The target is a GIY-YIG nuclease family protein from Alphaproteobacteria.

Target sequence: MKSEDRKAAVAAYKERKVEAGIYAVRCTASDQLWIGSAPDLSTIRNRLWFTLQQGRNSHRSLQEAWTAHGSETFTFEVIDRLTDDDASSSSRVAALRSLHAEWIEEMNGIRI

Starting antibody Fv, numbered sequentially along its heavy (HC) and light (LC) chains: VH: EVQLVQSGAEVKKPGESLKISCKGSGYTFTDFFMHWVRQAPGQRLEWMGSIDAEDGTPAYNQKFKDRFVFSLDTSVSTAYLQISSLKAEDTAVYYCARERVRYFLYWGQGTTVTVSS VL: DIQMTQSPSSVSASVGDRVTITCSASQGIGSRLNWYQQKPGKAPKLLIYHASNLASGVPSRFSGSGSGTDFTLTISSLQPEDFATYYCQYQTFDTMTFGGGTKLEIK

A model of the two together, with the target as the first chain:
Amino acid sequence: MKSEDRKAAVAAYKERKVEAGIYAVRCTASDQLWIGSAPDLSTIRNRLWFTLQQGRNSHRSLQEAWTAHGSETFTFEVIDRLTDDDASSSSRVAALRSLHAEWIEEMNGIRI
Amino acid sequence: EVQLVQSGAEVKKPGESLKISCKGSGYTFTDFFMHWVRQAPGQRLEWMGSIDAEDGTPAYNQKFKDRFVFSLDTSVSTAYLQISSLKAEDTAVYYCARERVRYFLYWGQGTTVTVSS
Amino acid sequence: DIQMTQSPSSVSASVGDRVTITCSASQGIGSRLNWYQQKPGKAPKLLIYHASNLASGVPSRFSGSGSGTDFTLTISSLQPEDFATYYCQYQTFDTMTFGGGTKLEIK
């Protein structure tokens, strides 16, 4: 890859639209459901799976279930997205927090 | 079950003040925004604004930035709407509503305010 | 500011009739449109969210459709309990606007 192509790729990455939203992690073996939020949905699954595989995820109930039942019983799903039309840039943090609490209530999930 | 219970009807004279309460139960009060909606007799529903129950930060519809104050007492899971310098056109039913981000699922029963000389 | 225009402002109908109520936005709002029912002396009740999703406990005779600027609420066979005022509402986290309402009266 030429240097100018590499610079263009870095610039395109920096300009990419980051999508915030709400995700669900489910253990099919225990029927447990965890509901989390992320300011960048594109990276959260990999971060969770990485820390869970290392035994170092900060959410105790999630880590314990992962260790007990194994990675093959876990699923990840994006369940809602907070778009630019849903909230102004100044209100997105508060909107994401509210949306997270609403989905926990809706699905009776464990907060993460 | 989520419930919003408002204070009772008010009859006032112009120039007086009042404070309407809205007590939330059945959910974590500080996790959500509380909204206020006005409906004058025979008129449409009108969003007045909201208050973040986490930190008490209000946001007002521009029409309601004067004489209308939102506040909270989180120790009793209650939101307040205070109206000062009442006018006849403040005669309306005032609702509190708890949002889900994109719609209002839970509504208080409404507080009827009558302002007459 | 986005304006919501409802029509008709009132409609007279009989039990068993099919009724359609429309709501127009002054600019595109995607599917961010809700429908509420309000009976005299009562708070509004959510019927339809995000243009077409039926709220829990709402009878299947209610349906919503549309996207962009033009939306409809349809009641396929009116029941006595359906005589009320209906409001559309545009809602985002920052912006909430109600339509003028449609009063549905018994003929």

All structures and changes in binding described here are computed predictions, not measurements.

The first step combines HC Asp52→Trp, Arg98→Glu and Arg100→His. The original residues form salt bridges with the target's Arg97, Glu105 and Glu106, respectively. Predicted affinity decreases sharply, and the starting design remains the template. No reliable complex emerges, plausibly because these charge pairs are removed and an acid is introduced where the target offers Glu105.

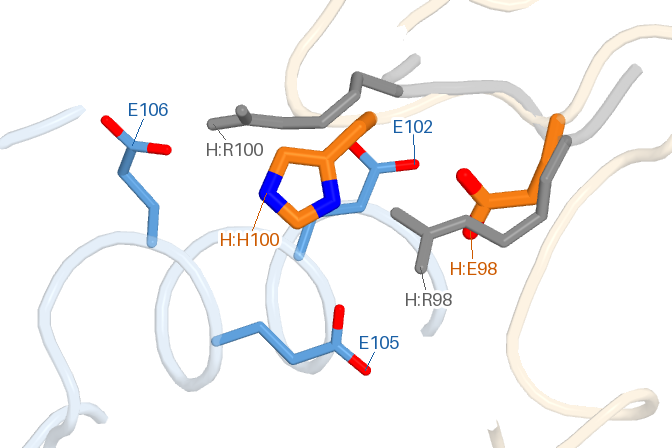
HC Arg100→His and Arg98→Glu by target Glu102, Glu105 and Glu106, with old side chains gray, new ones orange and target residues blue. Dashes in these pictures mark polar contacts in a single prediction; the text goes by what most predictions agree on, which may be fewer bonds.

Next come HC Arg100→Ser, Val101→Ala and Tyr106→Ser. Arg100 pairs with target Glu106, Val101 rests on target Glu102, and Tyr106 grazes target Glu105. The variant scores below the template. HC Ala101 keeps a backbone hydrogen bond to target Glu102, but the smaller side chains give up packing and a salt bridge, which probably explains the decline.

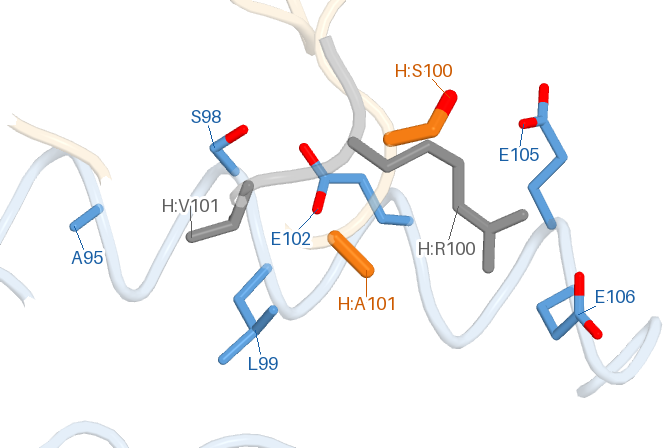
HC Val101→Ala and Arg100→Ser near target Glu102, Glu105 and Glu106.

Step 3 makes HC Phe32→Asn, Phe33→Asp and Arg100→Lys. Phe32 lies against target Ala101 and Glu102, Phe33 against target Ala94 and Ser98, and Arg100 bridges to target Glu106. This design is predicted to bind far worse and cannot be placed with confidence. Small polar groups seem poor substitutes for rings covering a helix face.

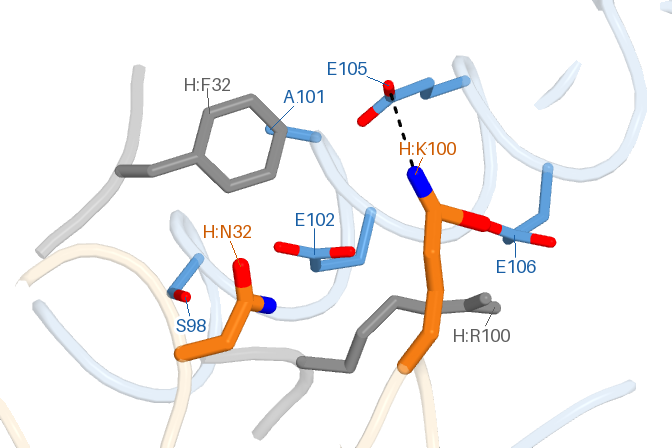
HC Arg100→Lys and Phe32→Asn beside target Ala101, Glu102 and Glu106.

HC Phe32→Gly is then tried with LC Phe93→Val and Asp94→Ser. HC Phe32 covers target Ala101 and Glu102, LC Phe93 contacts target Asp86 and Ala95, and LC Asp94 hydrogen-bonds to target Ser88 and Ser91. The result scores far below the template. Its pose is uncertain, and shrinking side chains on both chains may leave too little contact surface.

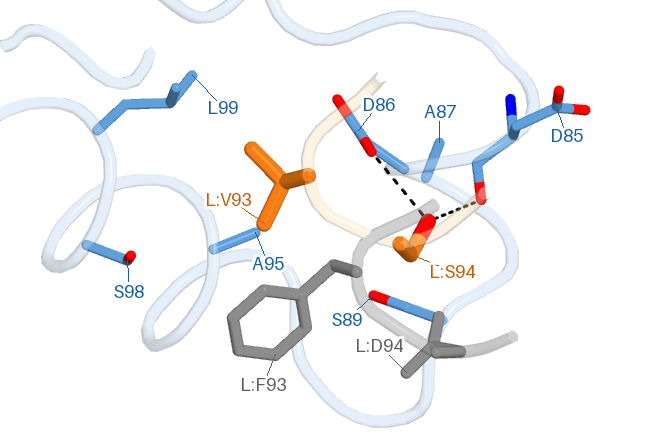
LC Phe93→Val and Asp94→Ser near target Asp86, Ala87 and Ala95.

Step 5 introduces HC Tyr103→Arg with LC Phe93→Gln and Asp94→Leu. HC Tyr103 has no lasting target contact, while the LC pair lies along target Asp86 to Ser88, Ser91 and Ala95. Predicted affinity increases, and this design becomes the template.

HC Arg103 forms a salt bridge with target Asp80. LC Gln93 nestles against target Leu82, Ala95 and Leu99 and hydrogen-bonds to target Ser98 and Glu102. LC Leu94 covers target Asp86, Ser91 and Ala95, and both LC residues bond to target Asp86 through their backbones. Adding a positive charge and removing a negative one probably suits this acidic surface, though no single mutation can be credited.

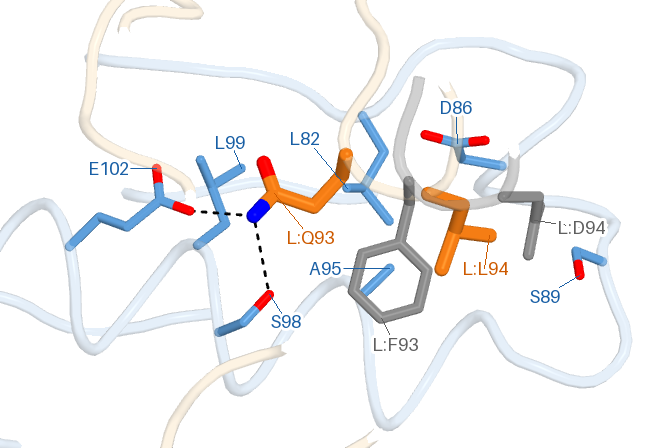
LC Phe93→Gln and Asp94→Leu among target Leu82, Asp86, Ala95, Leu99 and Glu102.

On this template come HC Arg100→Lys, HC Arg102→Tyr and LC Leu94→Ile. Here HC Arg100 only brushes target Glu102 and Glu106, HC Arg102 meets target Trp103 and pairs with target Glu106, and LC Leu94 holds target Asp86. The variant is predicted to bind worse. HC Lys100 takes up the Glu106 bridge and HC Tyr102 hydrogen-bonds to target Asp80, but LC Ile94 shifts to target Asp85. The loosened LC hold on target Thr83 and Asp86 may be the cost, along with one fewer positive charge.

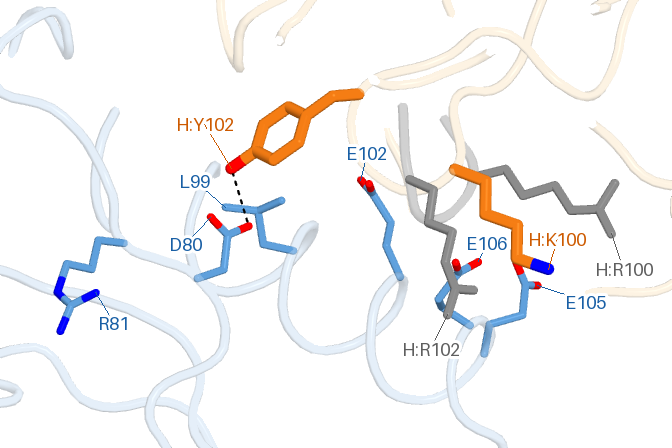
HC Arg102→Tyr and Arg100→Lys near target Asp80 and Glu106, with the old binder laid onto the new pose.

Step 7 tests HC Tyr27→Phe, Phe32→Leu and Asp52→Leu. Tyr27 skims target Glu105, Phe32 sits on target Ala101 and Glu102, and Asp52 pairs with target Arg97. Predicted affinity drops steeply. HC Phe27 is out of contact, Leu32 hardly reaches the helix, and Leu52 trades the salt bridge for contact with target Ala94. Hydrophobicity alone apparently replaces neither the ring nor the charge.

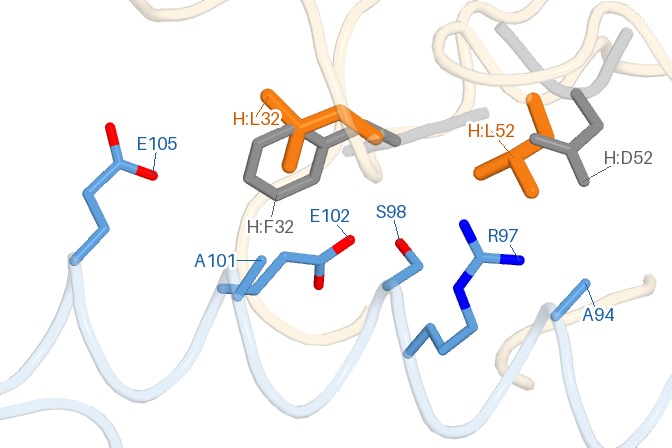
HC Phe32→Leu and Asp52→Leu by target Ala94, Arg97, Ala101 and Glu102.

The next mutations are HC Glu54→Tyr, HC Asp55→Glu and LC Ala55→Gln. Only HC Glu54 engages the target, lying against its Arg97 in a salt bridge. The design scores above the template and replaces it. HC Tyr54 still rests on target Arg97, HC Glu55 just reaches it, and LC Gln55 makes no stable contact. An aromatic ring can cover an arginine well, which may offset the lost bridge, but the contacts do not clearly explain the gain.

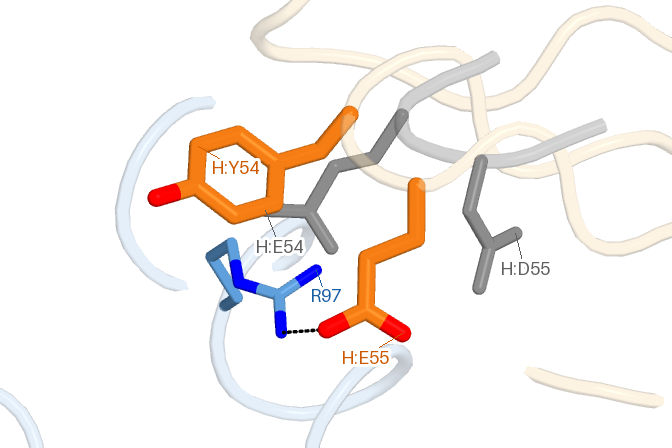
HC Glu54→Tyr and Asp55→Glu beside target Arg97.

Step 9 makes HC Phe32→Lys, HC Phe33→Lys and LC Gln93→Asn. The rings cover the target helix from Ala94 to Glu102, and LC Gln93 reaches between target Asp86 and Glu102. The variant is predicted to bind much worse. HC Lys32 gains a bridge to target Glu105, but HC Lys33 loses target Ala94. The shorter LC Asn93 turns to target Thr83, and the LC hydrogen bonds to target Asp86 disappear, probably outweighing the added charge.

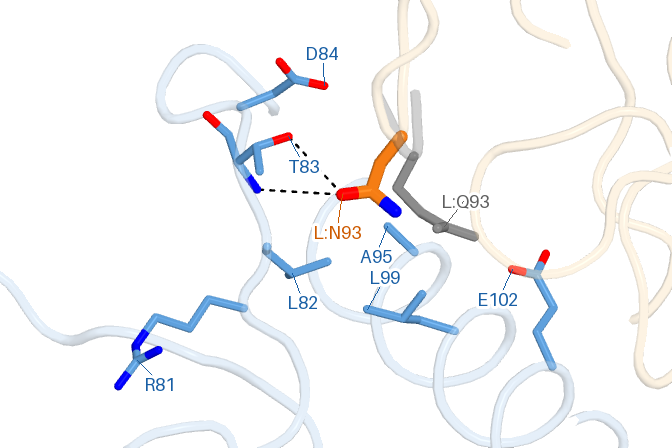
LC Gln93→Asn near target Leu82, Thr83 and Glu102.

HC Phe33→Met, HC Arg102→Lys and LC Leu94→Val follow. HC Phe33 contacts target Ala94 and Ser98, HC Arg102 now pairs with target Asp80, and LC Leu94 lies over target Asp86, Ser91 and Ala95. Predicted affinity decreases. HC Lys102 preserves its bridge, but HC Met33 loses target Ala94 and LC Val94 moves to target Asp84. As with isoleucine, a β-branched residue at LC 94 accompanies lost bonds to target Asp86, suggesting that leucine's shape matters.

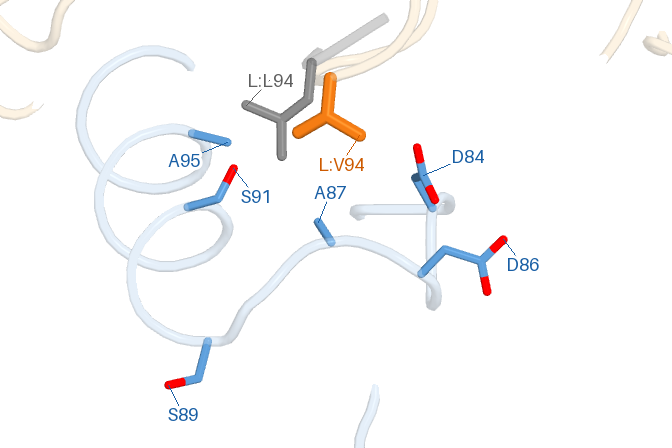
LC Leu94→Val near target Asp84, Asp86, Ser91 and Ala95.

Step 11 combines HC Phe32→Tyr, Tyr54→Val and Tyr106→Val. These positions touch target Ala101 and Glu102, Arg97 and, lightly, Glu105, respectively. The design scores below the template. HC Tyr32 keeps its packing and adds a hydrogen bond to target Glu105, Val54 still meets target Arg97, and Val106 is out of reach. Reduced coverage by the valines may be responsible, but the contacts leave this open.

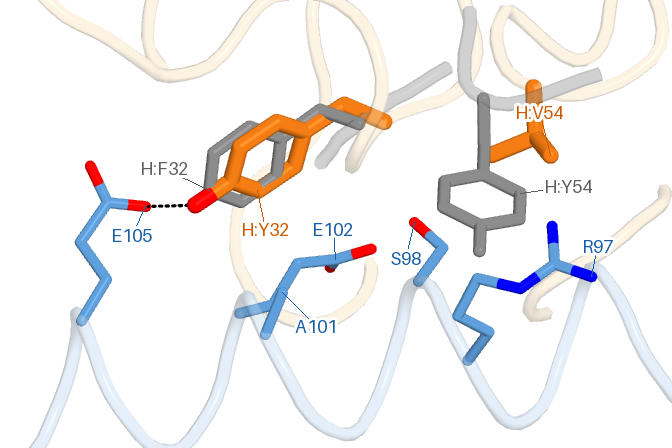
HC Phe32→Tyr and Tyr54→Val by target Arg97, Ala101, Glu102 and Glu105.

Then come HC Phe32→Lys, Arg98→Tyr and Val101→Arg. Phe32 lies on target Ala101 and Glu102, Arg98 bridges to target Glu105, and Val101 fits against target Glu102, Trp103 and Glu106. Predicted binding is far weaker, with no dependable placement on the target. Arginine may be too long for the valine's niche, and the ring and the Glu105 partner are removed as well.

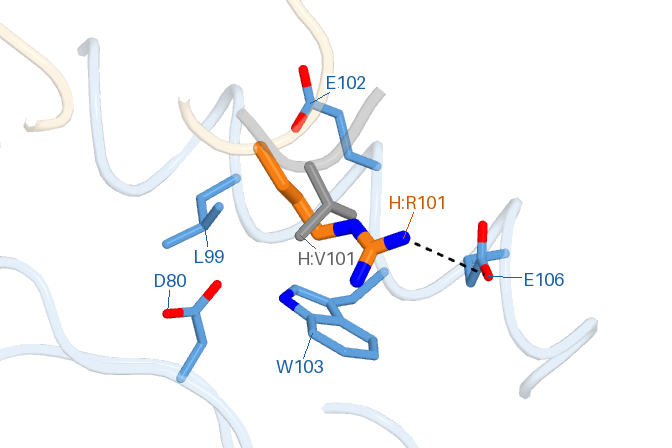
HC Val101→Arg near target Glu102, Trp103 and Glu106.

Step 13 tries HC Glu55→Tyr, Arg100→Ser and Arg103→Thr. Glu55 grazes target Arg97, and both arginines pair with target Glu106 in this template. The variant is predicted to bind worse. HC Tyr55 finds target Ala94, but Ser100 only skims the glutamates and Thr103 loses contact. Leaving target Glu106 without these partners is a likely cause, and the bridge from HC Asp52 to target Arg97 also goes.

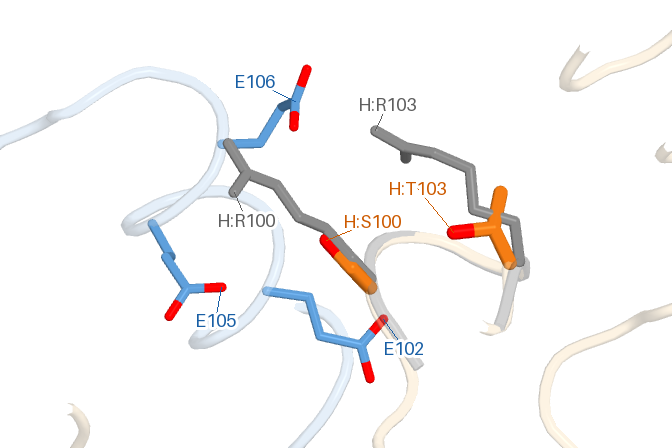
HC Arg100→Ser and Arg103→Thr facing target Glu102, Glu105 and Glu106.

The following step makes HC Phe33→Ser, HC Arg100→Thr and LC Leu94→Arg. The old residues engage target Ala94 and Ser98, Glu105 and Glu106, and Asp86, Ser91 and Ala95, respectively. It scores far below the template. All the replacements make only glancing contact, with LC Arg94 drifting toward target Asp84 and Asp85. Positive charge near acids seems to achieve little without a close fit.

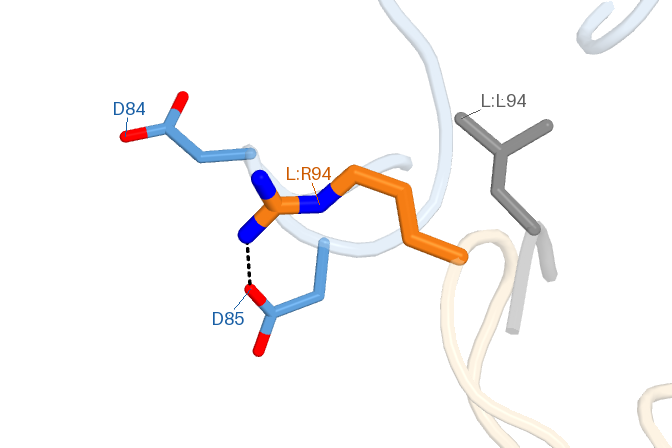
LC Leu94→Arg near target Asp84 and Asp85, with the old binder laid onto the new pose.

Step 15 introduces HC Asp31→Leu, Tyr54→Gly and Tyr106→Glu. Asp31 touches target Ala101 and pairs with target Arg111, Tyr54 covers target Arg97, and Tyr106 brushes target Glu105. Predicted affinity decreases. HC Leu31 retains target Ala101 without the salt bridge, while Gly54 and Glu106 make no steady contact. Giving up these holds on the target's arginines probably contributes.

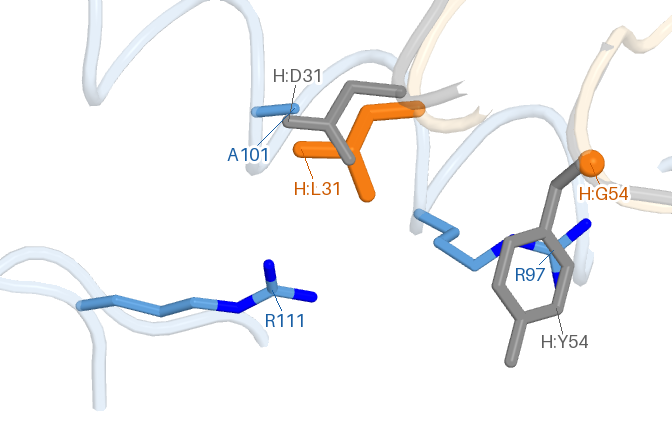
HC Asp31→Leu and Tyr54→Gly by target Arg97, Ala101 and Arg111.

The best design is the template from step 8, carrying HC Glu54→Tyr, Asp55→Glu and Tyr103→Arg with LC Ala55→Gln, Phe93→Gln and Asp94→Leu. It is predicted to bind far better than the starting design, with a confidently modelled interface.

Final sequence: VH: EVQLVQSGAEVKKPGESLKISCKGSGYTFTDFFMHWVRQAPGQRLEWMGSIDAYEGTPAYNQKFKDRFVFSLDTSVSTAYLQISSLKAEDTAVYYCARERVRRFLYWGQGTTVTVSS VL: DIQMTQSPSSVSASVGDRVTITCSASQGIGSRLNWYQQKPGKAPKLLIYHASNLQSGVPSRFSGSGSGTDFTLTISSLQPEDFATYYCQYQTQLTMTFGGGTKLEIK

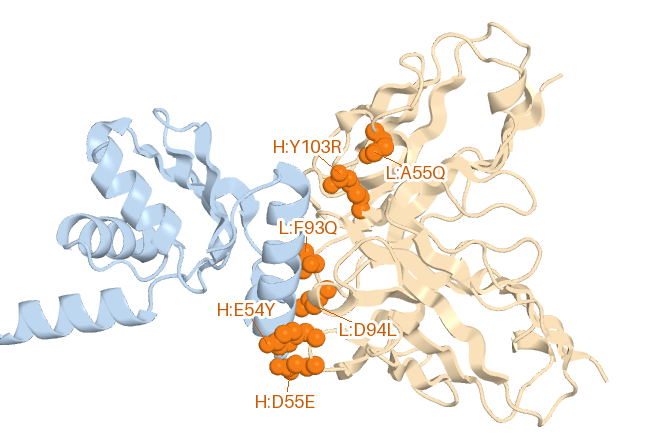
The final complex, with the target pale blue, the binder pale orange and side chains that differ from the start as orange spheres.

The predictions favor a binder that covers the target helix from Ala94 to Glu106 and matches the charges around it, although every step changes several residues, so individual roles are inferred. Phenylalanines at HC 32 and 33 cover the helix face, with a compact valine at HC 101. Arginines at HC 98, 100, 102 and 103 meet target Glu105, Glu106 and Asp80. Aspartates at HC 31 and 52 answer target Arg111 and Arg97, with tyrosine at HC 54 against the latter. Glutamine at LC 93 and leucine at LC 94 fit between the helix and the target's Asp86 loop. The predictions disfavor replacing the rings with small, flexible or charged residues, removing the salt-bridging HC arginines and aspartates, and shortening LC 93 or placing β-branched residues or arginine at LC 94.